The target is the carrier domain of fusarin C synthetase from the fungus Gibberella fujikuroi. The site is a mostly helical surface where nonpolar side chains lie among charged and polar ones.

Target sequence: EILAVVEEEFCTKLERLLQAEAGFVKTSQSLLGLGVDSLVAAEIRSWFLKELEVDTPVLEILNTASITELCSTVVSHL

Starting minibinder, 73 residues: SYNFPNYTDRQLDFIETVAEAYYYRLKQKGENATVDTLFEKVYRALKARYPDVGPDDELRAVVREIAEDVVAR

Here is the predicted structure of the unmutated complex.
């Protein structure tokens, strides 16, 4: 379903942004807990806007409790 | 709003978003977010991630003007 697809694509993108190995990112983690900085957060905003046409403010990205919560919110605006 | 013809609106919006995110984080940490501090964080992050984006003199001017705008808000 759509949420699972978005989560998988996002985790893959995030692993590339963090230069991490496949499987490093778990959807239960927060972006701040993974060490996402302000530049990476802006890149995530750009990715959601470009790929899904959903504009997710960078402050919301930085404050989300988990990747699942972030992706659920994004999917709800599709 | 910015006068940098070699940068698209999307590029300027991206840099502004980066600057806003760093400004928020500096304020969360209780640090004085000056134009110089914000400029250094944004410029260094952009060069580290995008080392071939140039020319450096114009990038520095863009980042400084955006940092001035963000701090003035």
């Amino acid at each position: 379903e759509i949420l699972a697809v978005v989560e998988e694509e996002f985790c893959t993108k995030l692993e590339r942004l963090l230069q991490a190995e496949a499987g490093f990112v778990k959807t239960s983690q927060s972006l701040l807990g993974l060490g996402v900085d302000s530049l990476v957060a802006a890149e995530i905003r750009s990715w959601f806007l470009k790929e899904l046409e959903v504009d997710t403010p960078v402050l919301e990205i930085l404050n989300t409790a988990s990747i699942t919560e972030l992706c659920s919110t994004v999917v709800s605006h599709l | 709003s910015y006068n940098f013809p070699n940068y698209t609106d999307r590029q300027l919006d991206f840099i502004e978003t980066v600057a806003e995110a760093y400004y928020y984080r500096l304020k969360q940490k209780g640090e004085n977010a000056t134009v110089d501090t914000l400029f250094e964080k944004v410029y260094r992050a952009l060069k580290a991630r995008y080392p071939d984006v140039g020319p450096d003199d114009e990038l520095r001017a863009v980042v400084r003007e955006i940092a001035e705008d963000v701090v003035a808000r």

On the target, one helix presents Ser38, Leu39, Ala42, Glu43 and Arg45, with Asp37 in the loop just before it. Another helical stretch presents Val58, Leu59, Leu62 and Asn63. The binder lays its first helix across this surface, with support from its second helix and the loop that follows.

All structures here are computed, so read every effect on binding as a prediction rather than a measurement. Replacements are always in the binder, and each design is built from, and compared with, the best design so far.

## Design 1: position 50

We begin by changing tyrosine 50 to lysine. The tyrosine sits in the loop after the second helix and hydrogen-bonds to the target's Glu43. Provided this replacement is present, the binder's hold is predicted to loosen.

Lys50 only grazes Glu43. A hydrogen bond has apparently been given up with no salt bridge in return, so we keep the starting design.

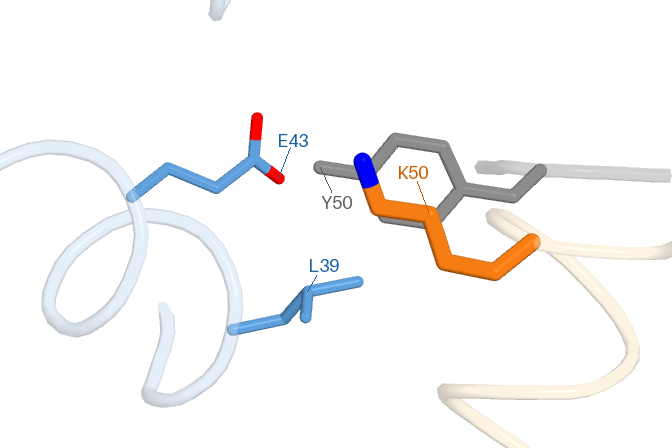
Tyrosine 50 to lysine near the target's Leu39 and Glu43, with the old side chain gray, the new one orange and target residues blue. Here and below, any dashes link polar atoms that lie close in one sampled model; the text goes by what most predictions agree on, which may be fewer bonds.

## Design 2: positions 22 and 45

We change tyrosine 22 to leucine in the first helix and alanine 45 to serine in the second. Tyr22 rests against the target's Ser38, while Ala45 brushes its Leu39. When it comes to this pair, predicted binding gets much worse.

No reliable bound arrangement emerges, so contacts cannot tell us which replacement is responsible.

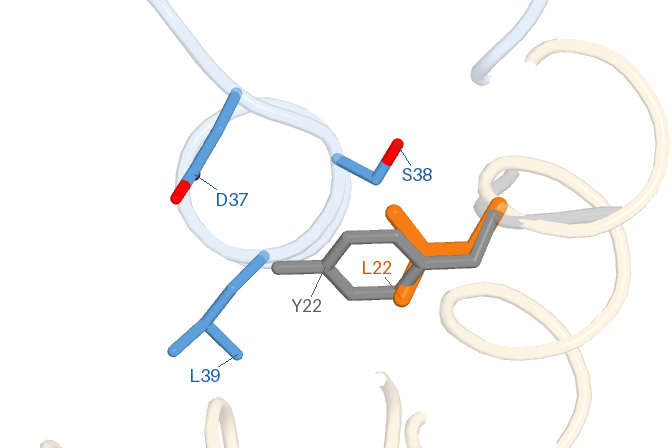
Tyrosine 22 to leucine, overlaid on the earlier design's pose, near the target's Asp37, Ser38 and Leu39.

## Design 3: positions 17, 22 and 24

Along the first helix, we change threonine 17 to serine, tyrosine 22 to glutamate and tyrosine 24 to phenylalanine. Thr17 touches the target's Ala42 and Val58 and hydrogen-bonds to its Arg45. Tyr22 meets the target's Ser38, and Tyr24 lies against its Leu59 and hydrogen-bonds to its Asn63. Set against the starting design, this variant's predicted binding is superior.

Ser17 keeps Ala42 and the bond to Arg45, Glu22 hydrogen-bonds to Ser38, and Phe24 contacts the target's Leu59, Leu62 and Asn63. Both the new hydrogen bonding and the broader ring contact may help, but their effects cannot be separated. All three replacements are carried forward.

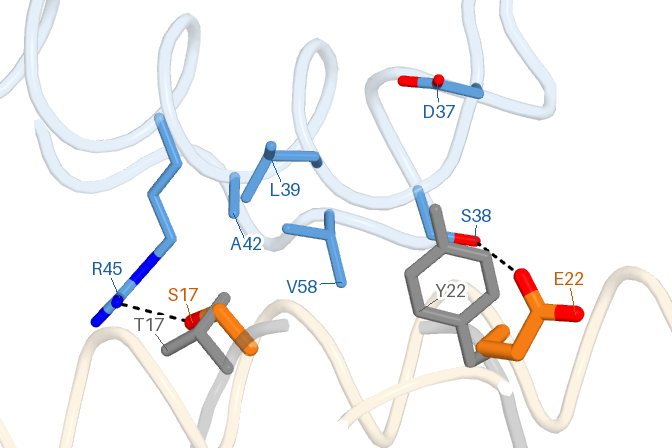
Threonine 17 to serine and tyrosine 22 to glutamate, with the target's Ser38, Ala42, Arg45 and Val58.

## Design 4: position 25

We change arginine 25 to leucine in the first helix, where the arginine makes no lasting contact with the target. The prediction is that this greatly strengthens binding.

Leu25 settles against the target's Asp37 and Ser38. The binder's Phe24 now reaches the target's Leu32, and its Ala45 meets the target's Leu39. Glu22 trades a backbone hydrogen bond for packing against Ser38, while the binder's Val18 leaves the target's Ala42. A compact nonpolar side chain probably fills space that the flexible, charged arginine used poorly. Leu25 is carried forward.

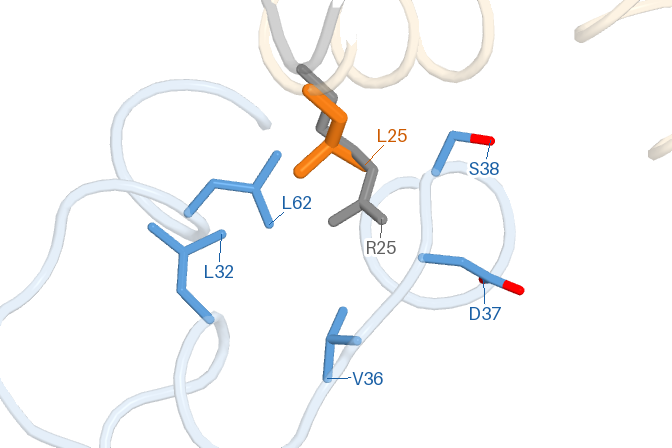
Arginine 25 to leucine among the target's Leu32, Val36, Asp37, Ser38 and Leu62.

## Design 5: positions 25 and 45

We change leucine 25 to asparagine and alanine 45 to tryptophan. Leu25 contacts the target's Asp37 and Ser38, and Ala45 its Leu39. The pair leaves the modelled hold far looser.

The binder has no dependable placement. Lost nonpolar packing at 25 or crowding at 45 could each be the cause, and neither replacement is kept.

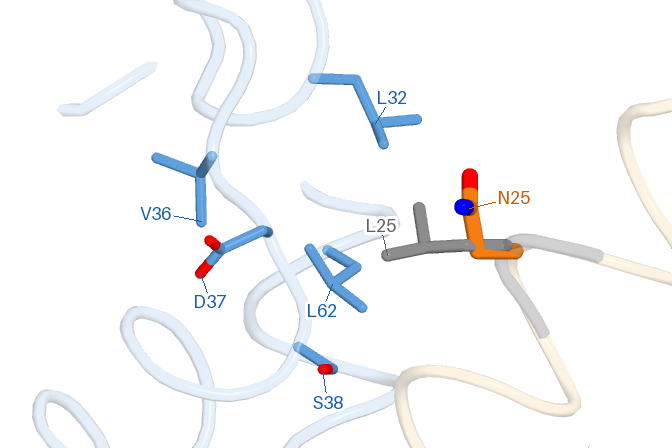
Leucine 25 to asparagine, overlaid on the earlier design's pose, near the target's Leu32, Asp37 and Ser38.

## Design 6: positions 28 and 50

We change glutamine 28 to arginine in the first helix, along with tyrosine 50 to lysine. Gln28 skims the target's Leu32, and Tyr50 hydrogen-bonds to its Glu43. With both replacements present, the hold is expected to tighten.

Arg28 lies against Leu32, while Lys50 contacts the target's Leu39 and forms a salt bridge with Glu43. The binder's Arg49 moves its salt bridge from Glu43 to the target's Asp37, and the binder's Ala45 loses its packing with Leu39.

Recall that Lys50 alone was unfavorable in the starting design. Its value may depend on surroundings that let both positive side chains find an acidic partner, though this design does not isolate it. Both replacements are carried forward.

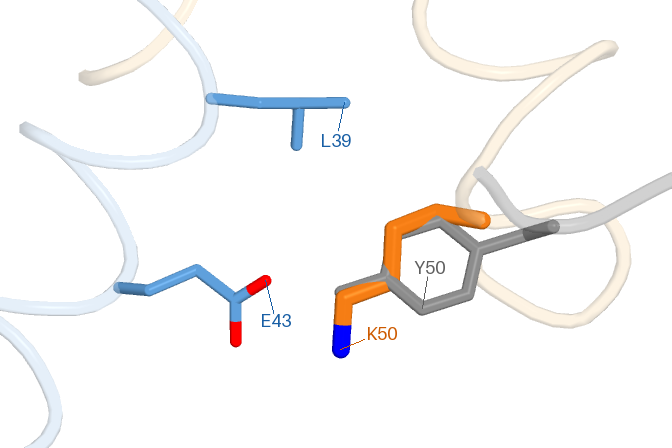
Tyrosine 50 to lysine beside the target's Leu39 and Glu43.

## Design 7: positions 14 and 17

In the first helix, we change phenylalanine 14 to tryptophan and serine 17 to valine. Phe14 covers the target's Leu39, Ala42 and Glu43; Ser17 touches its Ala42 and Val58 and hydrogen-bonds to its Arg45. Now, with this pair, computed binding gets much worse.

Trp14 loses Glu43, and Val17 touches Arg45 but has no hydroxyl to bond with it. The binder's Lys50 also leaves Leu39. These losses seem to outweigh gains that include a salt bridge from the binder's Asp13 to Arg45.

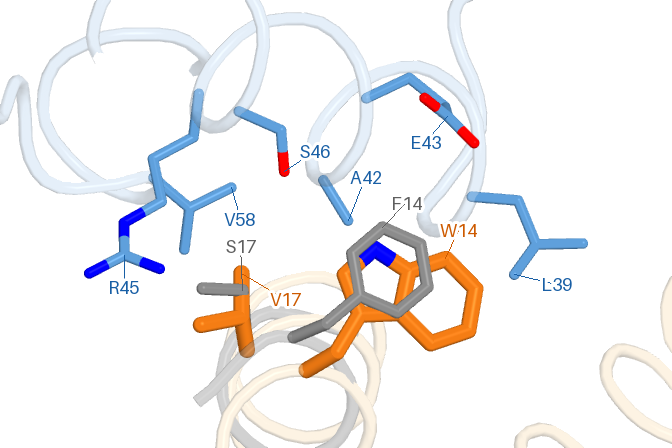
Phenylalanine 14 to tryptophan and serine 17 to valine, with the target's Leu39, Ala42, Glu43 and Arg45.

## Design 8: positions 17, 25 and 51

We change serine 17 to threonine, leucine 25 to glutamate and proline 51 to lysine. Ser17 bonds to the target's Arg45, Leu25 meets its Asp37 and Ser38, and Pro51, in the loop, has no stable contact. Against the best design so far, predicted binding is far inferior.

Thr17 preserves the serine's contacts, and Lys51 stays clear of the target. Glu25 merely brushes the target's Leu32, and the binder's Arg28 loses its packing there. The likeliest cause is Glu25, which gives up the leucine's packing and brings negative charge near Asp37.

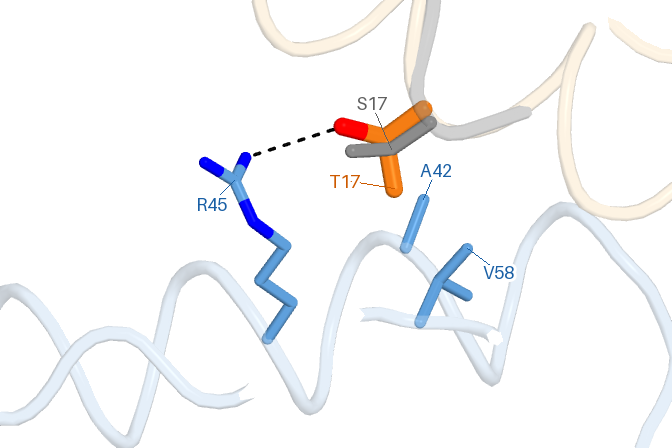
Serine 17 to threonine beside the target's Ala42, Arg45 and Val58.

## Design 9: positions 20, 21 and 46

We change glutamate 20 to aspartate and alanine 21 to arginine in the first helix, and leucine 46 to valine in the second. Ala21 nestles against the target's Ser38 and Val58; Glu20 grazes its Val58 and Leu59, and Leu46 its Leu39. The expectation is that these replacements greatly weaken binding.

No trustworthy complex results. Arginine may be too large for the alanine's space, although the other replacements could contribute.

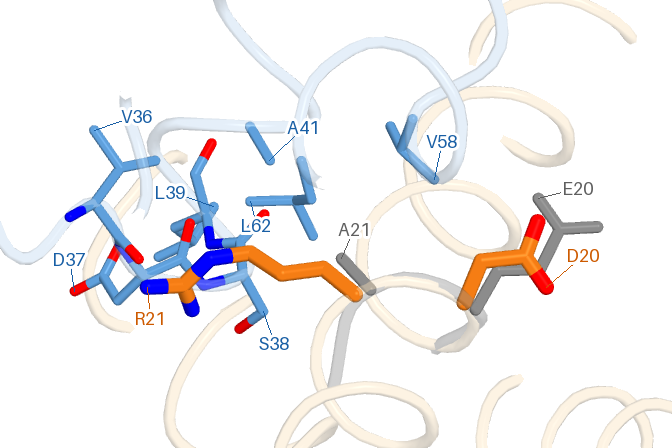
Alanine 21 to arginine and glutamate 20 to aspartate, overlaid on the earlier design's pose, near the target's Ser38, Ala41 and Val58.

## Design 10: position 22

We change glutamate 22 to lysine. The glutamate both touches and hydrogen-bonds to the target's Ser38. This replacement leaves the predicted hold looser.

Lys22 still touches Ser38, but the hydrogen bond is gone. That suggests a role for the carboxylate, which can accept a hydrogen bond where lysine's charged amine cannot.

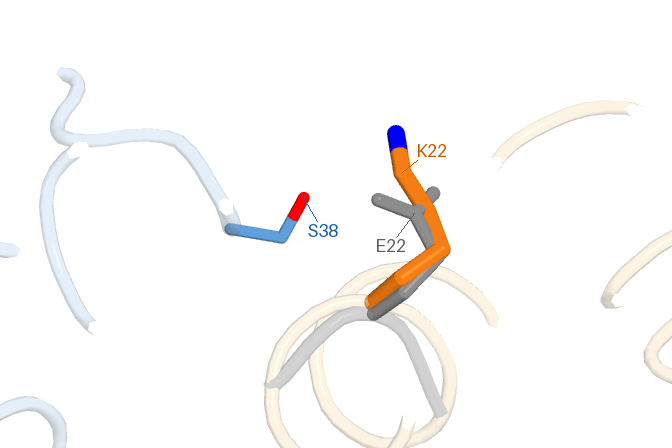
Glutamate 22 to lysine beside the target's Ser38.

## Design 11: positions 13, 17 and 46

We change aspartate 13 to tyrosine, serine 17 to asparagine and leucine 46 to valine. Asp13, in the first helix, lightly touches the target's Arg45, to which Ser17 bonds, and Leu46 skims the target's Leu39. Provided all three are present, the hold is predicted to loosen sharply.

Tyr13 hydrogen-bonds to the target's Arg45 and Asp55, Asn17 also bonds to Arg45, and the binder's Glu20 forms a salt bridge with it. However, the binder's Phe24 loses the target's Leu32, and its Val46 and Lys50 no longer rest on Leu39. Added polar contacts apparently fail to repay the lost packing.

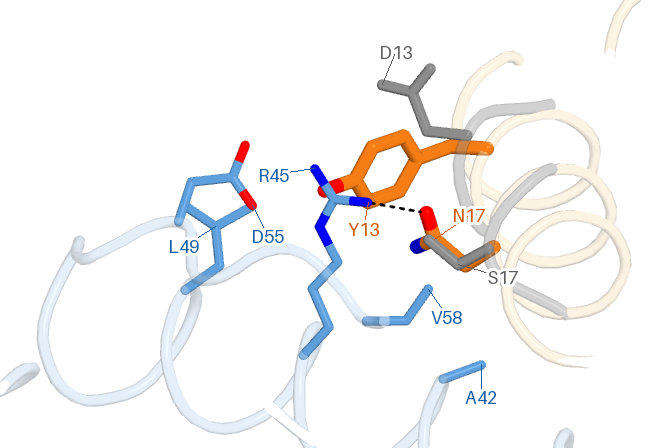
Serine 17 to asparagine and aspartate 13 to tyrosine, with the target's Ala42, Arg45, Asp55 and Val58.

## Design 12: positions 13, 21 and 28

We change aspartate 13 to glutamine, alanine 21 to proline and arginine 28 to phenylalanine. Asp13 brushes the target's Arg45, Ala21 meets its Ser38 and Val58, and Arg28 its Leu32. When it comes to this set, modelled binding gets much worse.

The binder's position becomes uncertain. Proline is a plausible cause, since it lacks the backbone amide hydrogen needed within a helix, but it is not tested alone.

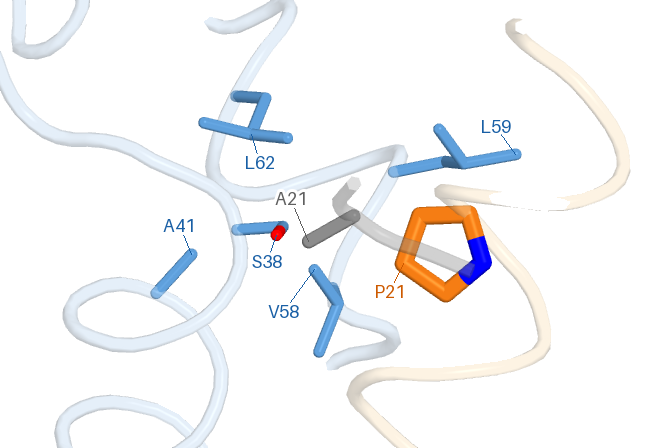
Alanine 21 to proline near the target's Ser38, Ala41 and Val58.

## Design 13: position 28

We change arginine 28 to glutamate, where the arginine leans on the target's Leu32. Set against the best design so far, the variant's predicted binding is about the same.

Glu28 hardly reaches Leu32, so neither that contact nor the positive charge seems essential. We retain Arg28.

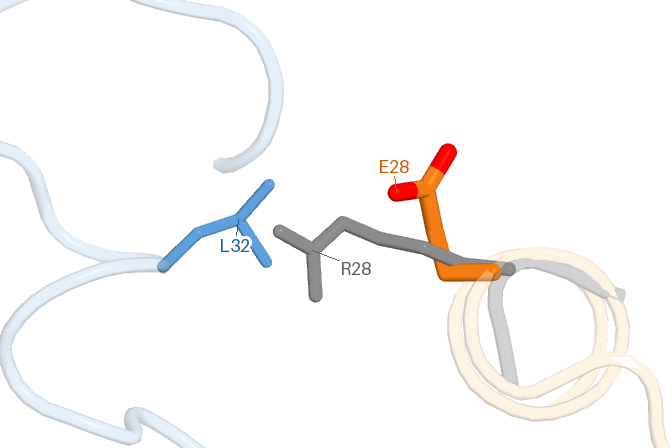
Arginine 28 to glutamate beside the target's Leu32.

## Design 14: positions 17 and 24

We change serine 17 to aspartate and phenylalanine 24 to leucine. Ser17 bonds to the target's Arg45, and Phe24 spans its Leu32, Leu59, Leu62 and Asn63. The prediction is that the pair weakens binding.

Asp17 gains a salt bridge with Arg45, but Leu24 reaches only Leu59 and Leu62. Losing the ring's breadth probably matters, though placing a charge at 17 may carry its own cost.

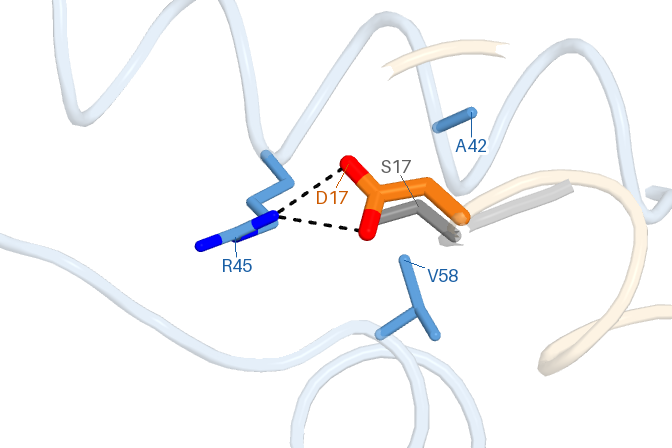
Serine 17 to aspartate beside the target's Ala42, Arg45 and Val58.

## Design 15: positions 17, 21 and 46

We change serine 17 to alanine, alanine 21 to leucine and leucine 46 to phenylalanine. Ser17 bonds to the target's Arg45, Ala21 fits against its Ser38 and Val58, and Leu46 grazes its Leu39. Together the replacements leave the computed hold far looser.

There is no convincing bound structure to inspect. Extra bulk at 21 or 46, or the missing hydroxyl at 17, could be responsible.

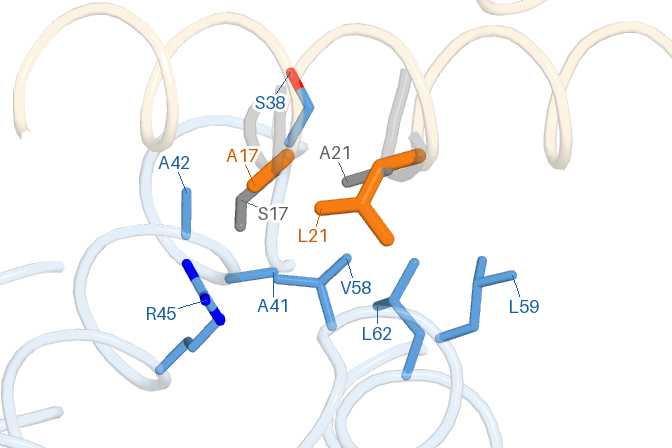
Alanine 21 to leucine and serine 17 to alanine, overlaid on the earlier design's pose, near the target's Ser38, Ala42, Arg45 and Val58.

## Design 16: position 22

We change glutamate 22 to tyrosine, restoring the starting residue where glutamate hydrogen-bonds to the target's Ser38. With tyrosine present, the hold is expected to loosen greatly.

The binder no longer docks reliably, although the starting design accommodated Tyr22. The interface may have come to depend on glutamate's hydrogen bond, or the ring may fit poorly among its altered neighbors.

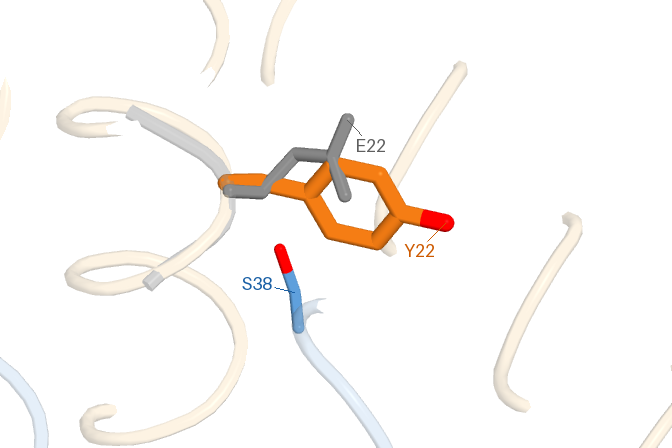
Glutamate 22 to tyrosine, overlaid on the earlier design's pose, beside the target's Ser38.

## Design 17: positions 22 and 24

We change glutamate 22 to asparagine and phenylalanine 24 to aspartate. Glu22 bonds to the target's Ser38, and Phe24 covers its Leu32, Leu59, Leu62 and Asn63. Now, for this pair, predicted binding gets much worse.

The arrangement is too uncertain to read contacts from. Aspartate is probably a poor match for a patch of leucines, and the shorter asparagine may not reach Ser38.

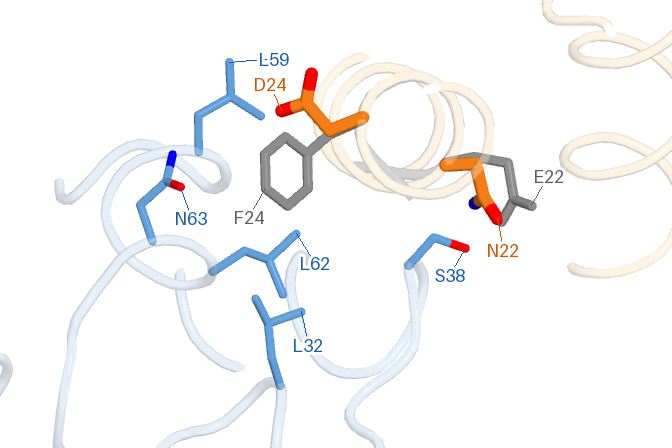
Phenylalanine 24 to aspartate and glutamate 22 to asparagine, overlaid on the earlier design's pose, near the target's Leu32, Ser38, Leu59 and Leu62.

## What this target wants from a binder

The best overall is design 6, which carries Ser17, Glu22, Phe24, Leu25, Arg28 and Lys50. Its interface is modelled with confidence, and it is predicted to bind far better than the start.

Final sequence: SYNFPNYTDRQLDFIESVAEAEYFLLKRKGENATVDTLFEKVYRALKARKPDVGPDDELRAVVREIAEDVVAR

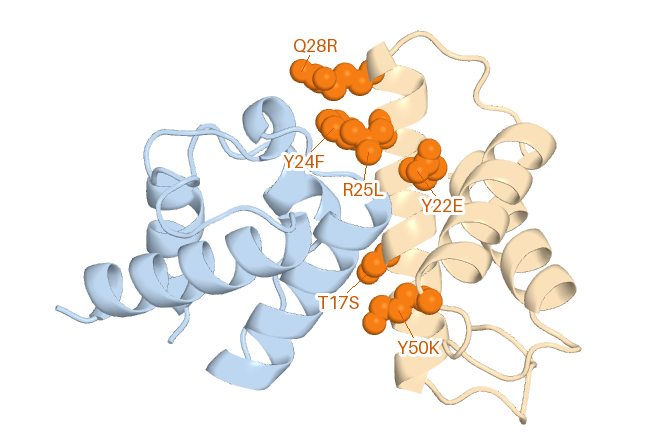
The whole final complex, with the target pale blue, the binder pale orange and side chains that differ from the start as orange spheres.

The predictions favor an interface carried by the binder's first helix. Single replacements give the clearest support for nonpolar leucine at 25, against the target's Asp37 and Ser38, and for glutamate at 22, hydrogen-bonded to Ser38. Combined replacements suggest phenylalanine at 24 for the target's leucine patch, phenylalanine at 14 over its Leu39 and Ala42, a small hydroxyl side chain at 17 for its Arg45, and alanine at 21. In this setting, the binder's Arg49 and Lys50 pair with the target's Asp37 and Glu43, while binder position 28 tolerates either charge.

The predictions disfavor lysine or tyrosine at binder position 22. With less certainty about individual causes, they also disfavor bulk or proline at 21, a smaller or charged side chain at 24, polar side chains at 25, and new polar contacts bought at the expense of existing packing.